The surface to picture belongs to a GNAT family N-acetyltransferase from Bacillota: a pair of helical stretches, the loops beside them and some neighbouring strand, with charged side chains scattered among hydrophobic ones. An antibody Fv covered this patch, and a script tried swaps on it, each time working from the best design so far, the incumbent. Every structure and binding outcome here was predicted by computer, and none was measured.

The target: MILAVADDEIVGIGTISSNQKIKGRHVGTLGIVVAEKYCNTGIGRSMMDELIMWCRLNGITSKISLVTSQENKGAIALYEKCGFEAEGILKNEICIDGRFSNLVYMGLMI

The starting Fv: VH: EVKLLESGGGLVQPGGSQKLSCAASGFTLSKFRISWVRQAPGKGLEWIGEINAIIDDINYTPSLKDKFIISRDNAKNTLYLQMSKVRSEDTALYYCARSNYGGLAYWGQGTTLTVSS VL: DIVMTQAAFSNPVTLGTSASISCRSSKSLLDSYGTQDLYWYLQKPGQSPQLLIYQATRRLSGVPDRFSSSGSGTDFTLRISRVEAEDVGVYYCAQDNLETMTFGGGTKLEIK

In silico complex, binder last:
């Protein structure tokens, strides 16, 4: 886990987690959250670079995976710019107040 | 190996219509951003637009928006550029190109459209 | 929208010396996530364009380390150390802001 801090506040959280079972532990699942107030401050790319570098150096991870809402166009653009490729679109996996949307799975090979 | 092959160029009369193709191999077109770029003789590169299949978006250079339609056929792994009401300034070499890391990393050889009277 | 400006010709250089090519954008190319959306392409005579530099400073795999790029916000410079004859061509800068992509007019590298 890494934290982004601005003005002594935590403004972002980045994680890589993996299945503890031997068959799946080589896949790191990425999570990244930036506080709404600090979106558009440039923190997202720096956190991605740090998480990706950690994965390249840890001797275990050979693939980074993530899932995001298809409506999160800005994050998807960020991931593509970091070298992630789409692996699948899962239809109607999100339902909020009767409104359906899709999930996008993306991967980066290390 | 990632490859892009443009086709469908040739001679077209002013005011006519034409449809260009970009056949993709070595990757699945529906999972990437792919652009059309043209280059008039002796001139620079001009981005026409892109399809971003990841988010179901199609974007165009604003001044070209009413002239071009980008579409795709996933079963054929092929991207299309439909143009209408062609004029002499549409004479160009037309490329398709796939992004990687946000830049256009893979280019085809292009197909030439010539508009004559 | 964003206008990318380049001089049409570089200052002519002698083989083995350095060349610099400037690019200016009408707006900052730093995106909301901190990525600089500036790209450099080379088009050699008779060839398709090729990507050299992505995201302002990052060299694409296989591009010689004598190519480097610097700059911030609106002003960017591609530097070629130890220019070789094969470096002749037109260099384009480009921006990609998620909605549009815009190329500069291109700078032709000249060798004395």
């Amino acid at each position: 886990m890494i934290l982004a801090v601005a003005d002594d506040e935590i403004v972002g959280i980045g994680t890589i987690s993996s299945n503890q079972k031997i068959k799946g532990r080589h896949v790191g699942t990425l999570g990244i959250v930036v506080a709404e107030k600090y979106c558009n401050t440039g923190i997202g790319r720096s956190m991605m670079d740090e998480l990706i570098m950690w994965c390249r150096l840890n001797g275990i991870t050979s693939k980074i995976s993530l899932v995001t809402s298809q409506e999160n166009k800005g994050a998807i653009a960020l991931y593509e710019k970091c070298g992630f490729e789409a692996e699948g679109i899962l239809k109607n996996e999100i339902c909020i107040d009767g409104r359906f949307s899709n999930l996008v799975y993306m991967g980066l090979m290390i | 190996e990632v490859k892009l092959l443009e086709s469908g160029g040739g001679l077209v009369q002013p005011g006519g219509s034409q449809k260009l193709s970009c056949a993709a191999s070595g990757f699945t077109l529906s999972k990437f951003r792919i652009s059309w770029v043209r280059q008039a003789p002796g001139k620079g590169l001009e981005w026409i637009g892109e399809i971003n299949a990841i988010i179901d978006d199609i974007n165009y250079t604003p001044s070209l928006k009413d002239k071009f339609i980008i579409s795709r056929d996933n079963a054929k792994n092929t991207l299309y550029l439909q143009m209408s009401k062609v004029r002499s300034e549409d004479t160009a070499l037309y490329y398709c190109a796939r992004s990687n890391y946000g830049g256009l990393a893979y280019w085809g050889q292009g197909t030439t459209l010539t508009v004559s009277s | 929208d964003i206008v990318m400006t380049q001089a049409a010709f570089s200052n002519p250089v002698t083989l083995g010396t350095s060349a610099s090519i400037s690019c200016r954008s009408s707006k900052s190319l730093l995106d909301s996530y901190g990525t600089q959306d500036l790209y450099w392409y080379l088009q050699k005579p008779g060839q398709s364009p090729q990507l050299l530099i992505y995201q302002a400073t990052r060299r694409l795999s296989g591009v010689p380390d004598r190519f480097s790029s610097s700059g911030s916000g609106t002003d960017f410079t591609l530097r070629i150390s130890r220019v070789e004859a094969e470096d002749v061509g037109v260099y384009y800068c480009a921006q990609d802001n998620l909605e549009t992509m815009t190329f500069g007019g291109g700078t032709k590298l000249e060798i004395k």

Numbering runs sequentially along each chain, without an antibody scheme. Binder residues are marked VH or VL.

## Design 1: VH 56 and 102

What VH p.Asp56Glu + p.Gly102Arg did, basically, was cut predicted binding sharply. VH Asp56 had only grazed target Gln70, while the backbone of VH Gly102 had hydrogen-bonded to target Glu80. Afterwards the binder could not be placed reliably. Arginine may have needed room that glycine did not, but the pair left the blame unsettled.

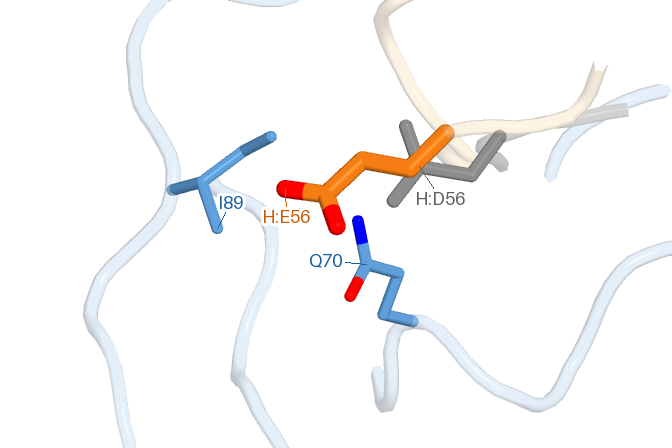
VH p.Asp56Glu is shown with the old side chain in gray, the new in orange, and target Gln70 and Ile89 in blue. Throughout, dashed lines are the polar contacts of just the one model drawn; the text counts only contacts that most of the models share.

## Design 2: VL 96

With VL p.Asp96Ser, the binder was predicted to grip the target better. This CDR-L3 aspartate had brushed target Lys81, and serine made no lasting contact. Meanwhile target Glu80 traded a hydrogen bond from VH Ser99 for one from the VH Tyr101 backbone. Perhaps shedding a poorly paired charge helped the loops settle. This became the incumbent.

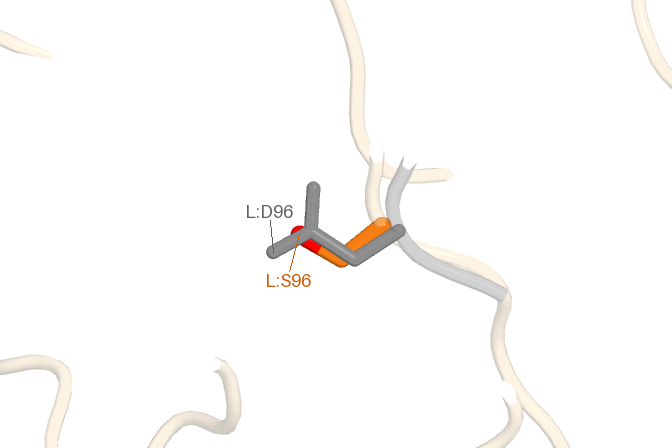
VL p.Asp96Ser appears with no target residue near enough to draw.

## Design 3: VH 100

In the model, VH p.Asn100Tyr appeared to leave the binder no better or worse at binding. The CDR-H3 asparagine had skimmed target Glu80, and the larger ring merely skimmed target Glu80 and Glu85. VL Gln55 gained packing against target Lys81, while VH Tyr101 lost its backbone bond. The swap was dropped.

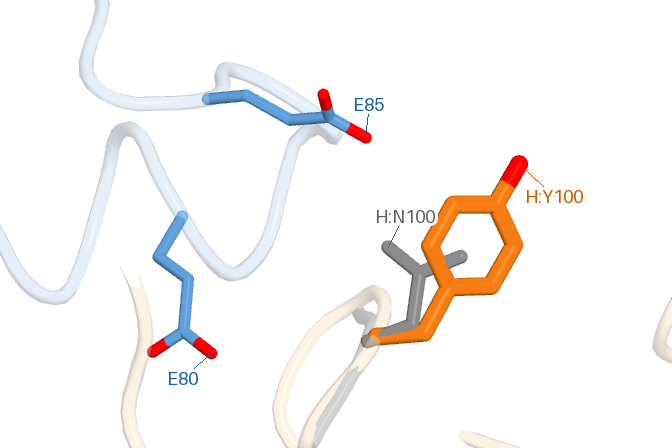
VH p.Asn100Tyr is drawn beside target Glu80 and Glu85.

## Design 4: VH 98 and VL 33

With VH p.Arg98Lys + VL p.Tyr33Trp in place, computed binding stayed level. The lysine, like the arginine, hardly reached target Glu85. In CDR-L1, tryptophan kept tyrosine's backbone bond to target Arg45 and its packing against Gly74 and Leu78, and spread onto target Val34, Gly44 and Ala75. VL Ser32, however, lost packing against target Asn40. Broader contact brought the pair no evident gain, and the incumbent stayed.

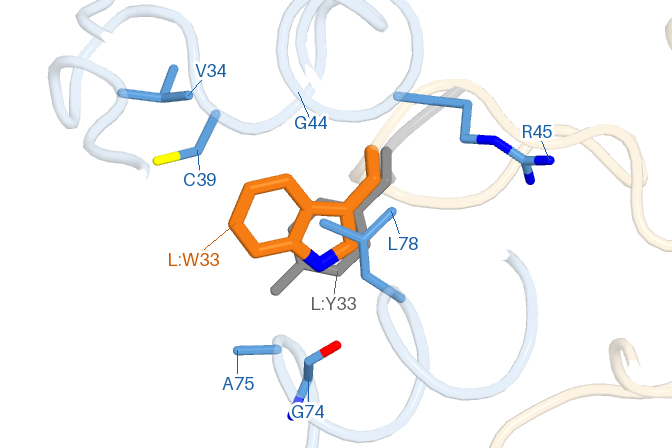
VL p.Tyr33Trp appears among target Val34, Cys39, Gly44, Arg45, Gly74, Ala75 and Leu78.

## Design 5: VL 55

The VL p.Gln55Glu variant was expected to be just as able to bind. The CDR-L2 glutamine had hydrogen-bonded to target Arg45 and the backbone of target Lys81. Glutamate formed a salt bridge with that arginine but gave up the backbone bond, and VL Thr35 lost its own hydrogen bond to the arginine. The trades plausibly cancelled, and glutamine remained.

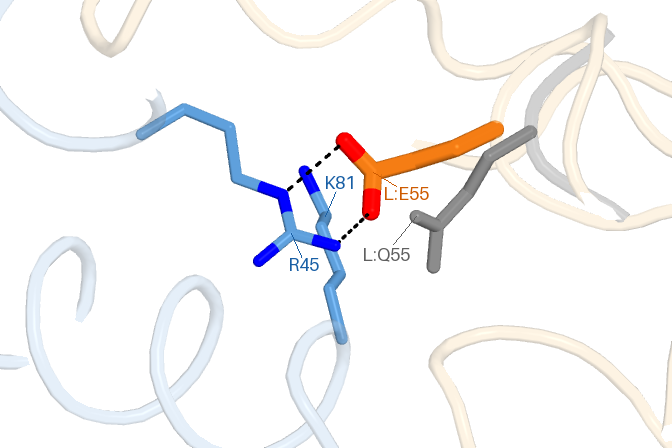
VL p.Gln55Glu is shown with target Arg45 and Lys81.

## Design 6: VH 102

What VH p.Gly102His did was greatly reduce modelled binding. Glycine's backbone had bonded to target Glu80; with histidine, no dependable arrangement of the complex emerged. Here the swap stood alone, and together with the earlier arginine it suggested that this spot in CDR-H3 needed glycine's small size or backbone freedom. Glycine stayed.

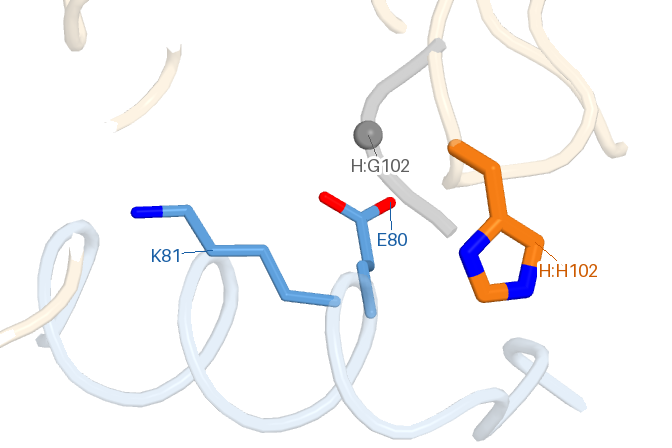
VH p.Gly102His appears beside target Glu80 and Lys81.

## Design 7: VL 32

With VL p.Ser32Gly, the predicted grip was about the same. Serine had rested against target Asn40, hydrogen-bonding to it and, backbone to backbone, to target Gly42. Glycine only grazed that loop, so those bonds seemed dispensable. The incumbent was kept.

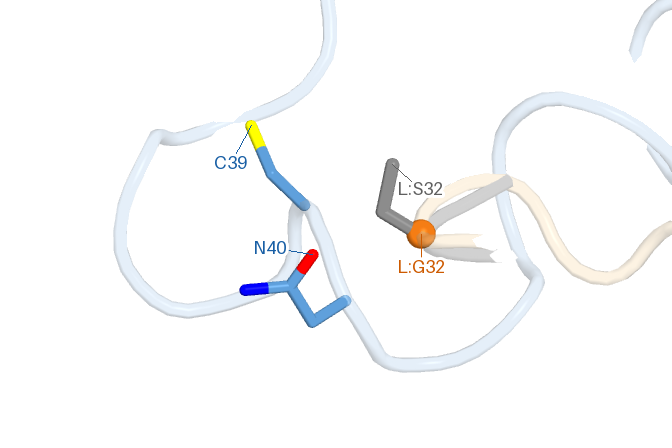
VL p.Ser32Gly is drawn with target Cys39 and Asn40.

## Design 8: VH 101

In the model, VH p.Tyr101Asn seemed to make binding neither better nor worse. The tyrosine had lain against target Cys82 and Gly83. Asparagine lost that packing, kept the backbone bond to target Glu80 and added a hydrogen bond to the backbone of target Lys81, possibly in compensation. It was not carried forward.

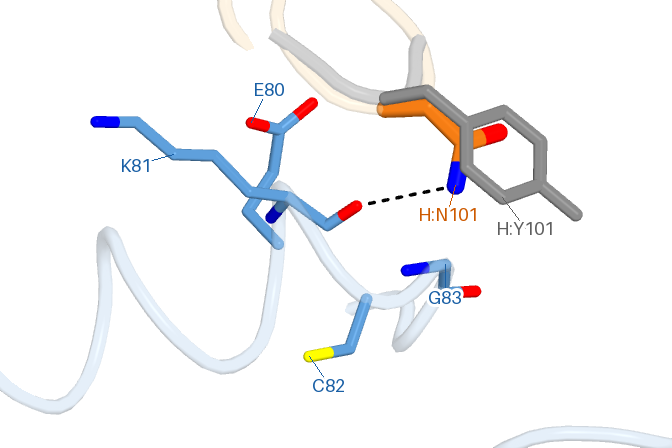
VH p.Tyr101Asn is shown with target Glu80, Lys81, Cys82 and Gly83.

## Design 9: VH 57 and 100

With VH p.Asp57Thr + p.Asn100Lys in place, predicted binding rose. The CDR-H2 aspartate had formed a salt bridge with target Lys73, which threonine scarcely reached. In CDR-H3, a glancing contact with target Glu80 became one with target Glu85. These contacts did not explain the gain. A more positive VH may have suited those glutamates, but neither swap could be credited alone. Both entered the new incumbent.

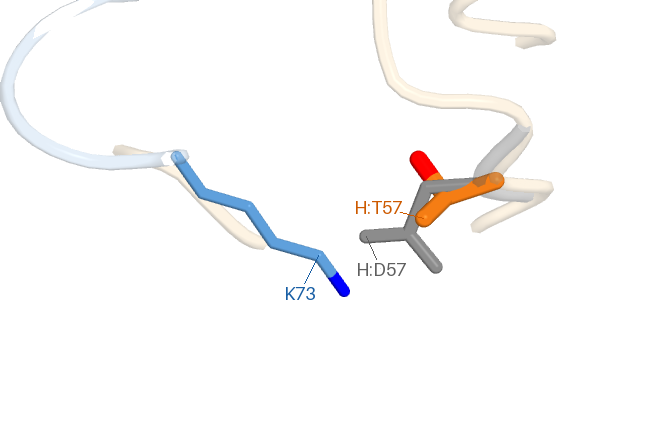
VH p.Asp57Thr appears beside target Lys73.

## Design 10: VL 32

The VL p.Ser32Asp variant was predicted to bind about as well as the incumbent. Aspartate leaned on target Asn40 just as serine had, and its charge found no salt-bridge partner. Serine was retained.

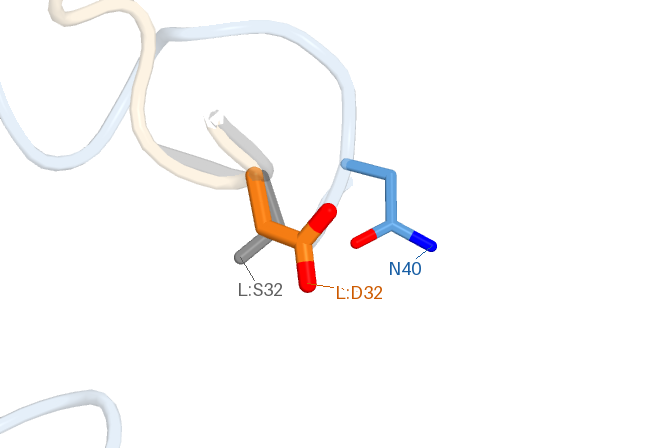
VL p.Ser32Asp is drawn with target Asn40.

## Design 11: VH 54 and VL 31

What VH p.Ile54Gln + VL p.Asp31Lys did, in short, was weaken computed binding severely. Glutamine preserved isoleucine's backbone bond to target Gln70 and its packing against target Ile76 and Ala86. The CDR-L1 charge reversal removed a salt bridge to target Lys81, leaving the new lysine skimming the target loop from Asn40 to Gly42. Nearby, VL Tyr33 lost its hold on target Arg45, Gly74 and Leu78. Repulsion between the lysines may have displaced CDR-L1, though neither swap was tested alone. Both were discarded.

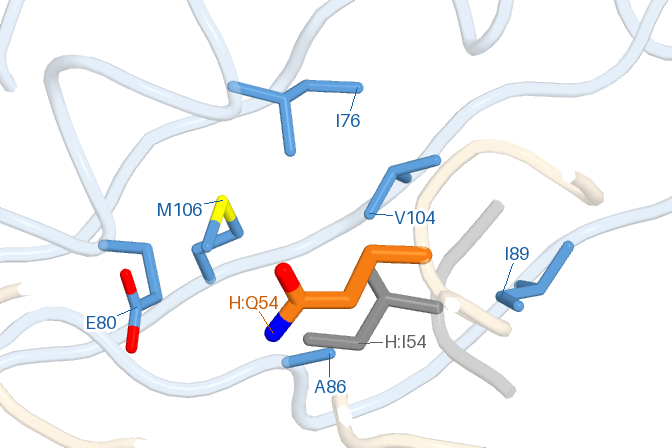
VH p.Ile54Gln appears among target Ile76, Glu80, Ala86, Ile89, Val104 and Met106.

## Design 12: VL 97

With VL p.Asn97Thr, the modelled binder held the target about as before. Neither residue made sustained contact from this CDR-L3 position, so there was presumably little to change. The incumbent stood.

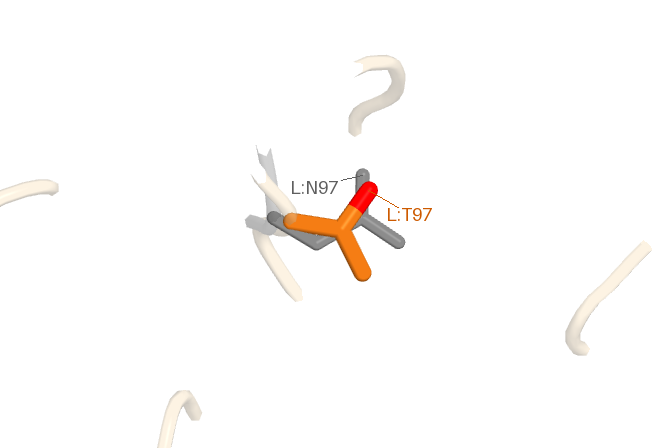
VL p.Asn97Thr is shown without target residues, none being close enough.

## Design 13: VH 54

In the model, VH p.Ile54His appeared to leave the binder worse at binding. Histidine kept the contacts with target Gln70 and Ile76 and even hydrogen-bonded to target Glu80, but lost the packing against target Ala86. VH Lys31 also lost its bond to the target Glu87 backbone, and VH Ile55 its packing against target Lys73. A flat, polar ring probably fitted this hydrophobic spot less well than isoleucine, which stayed.

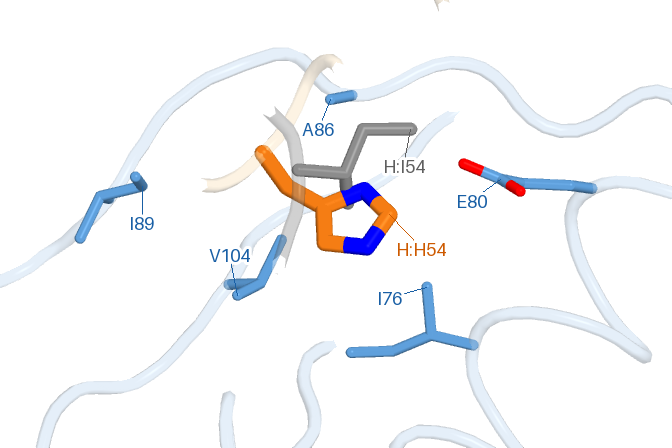
VH p.Ile54His is drawn among target Ile76, Glu80, Ala86, Ile89 and Val104.

## Design 14: VH 101

With VH p.Tyr101Val in place, predicted binding held level. Valine sat against target Lys81, where tyrosine had covered target Cys82 and Gly83. As with asparagine, the ring seemed optional, but the incumbent was unchanged.

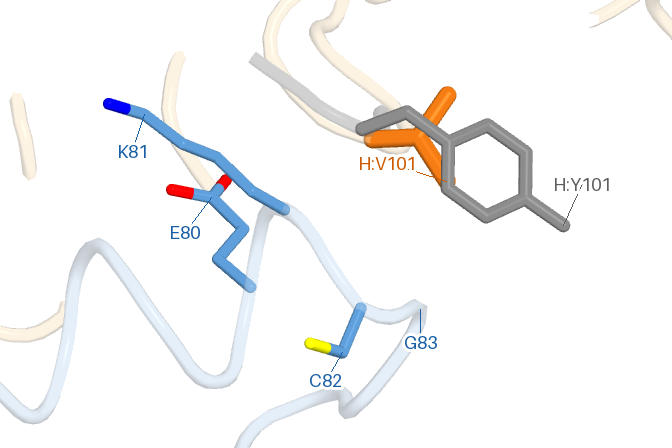
VH p.Tyr101Val appears with target Glu80, Lys81, Cys82 and Gly83.

## Design 15: VH 101 and VL 55

The VH p.Tyr101Lys + VL p.Gln55Phe variant was expected to be far less able to bind. Lysine kept contact with target Gly83 but not Cys82. Phenylalanine lay against target Arg45 and Lys81 without glutamine's hydrogen bonds, and VL Tyr33 and VL Thr35 lost their bonds to that arginine too. The broken polar network, added positive charge near a basic patch, or both could have been responsible. Neither swap was kept.

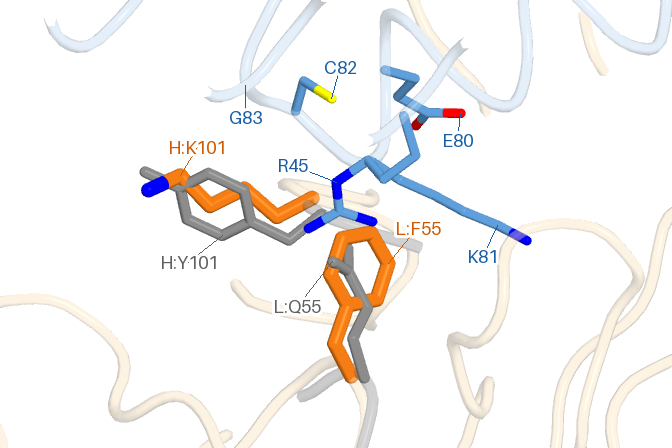
VH p.Tyr101Lys + VL p.Gln55Phe is shown with target Arg45, Glu80, Lys81, Cys82 and Gly83.

## What the predictions favored

The best design overall was design 9, carrying VH p.Asp57Thr + VH p.Asn100Lys + VL p.Asp96Ser, and its predicted binding was far better than that of the starting Fv.

Its sequence: VH: EVKLLESGGGLVQPGGSQKLSCAASGFTLSKFRISWVRQAPGKGLEWIGEINAIIDTINYTPSLKDKFIISRDNAKNTLYLQMSKVRSEDTALYYCARSKYGGLAYWGQGTTLTVSS VL: DIVMTQAAFSNPVTLGTSASISCRSSKSLLDSYGTQDLYWYLQKPGQSPQLLIYQATRRLSGVPDRFSSSGSGTDFTLRISRVEAEDVGVYYCAQSNLETMTFGGGTKLEIK

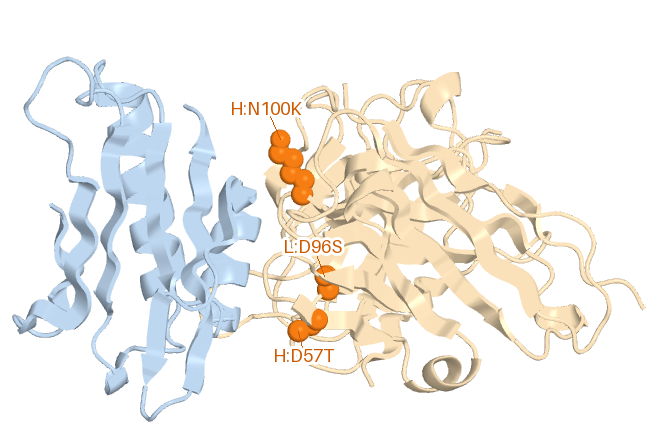
The whole final complex has the target in pale blue and the binder in pale orange, with side chains that differ from the start as orange spheres.

So what did this target want? Around target Arg45 and Lys81, the predictions favored acidic and hydrogen-bonding partners: VL Asp31 and VL Asp37 bridged to the lysine, VL Thr35 bonded to the arginine, and either glutamine or glutamate served at VL 55. An aromatic ring at VL 33 covered target Gly74 and Leu78. The target's acids met arginines, with VH Arg33 on Glu80, VH Arg98 on Glu85 and VL Arg58 on Asp49. Hydrophobic VH Ile54 and VH Ile55 covered target Ile76, while VH Lys31 and VH Phe32 lay along the strand.

VL 32, VL 97 and VH 101 tolerated the single swaps tried, and the gains came at positions that ended up making little direct contact. The predictions argued against bulk at VH 102 and histidine at VH 54. Less certainly, since they came in pairs, they also argued against reversing the charge at VL 31 or putting a nonpolar ring at VL 55. They favored preserving the central contacts and adjusting the charges at the edges.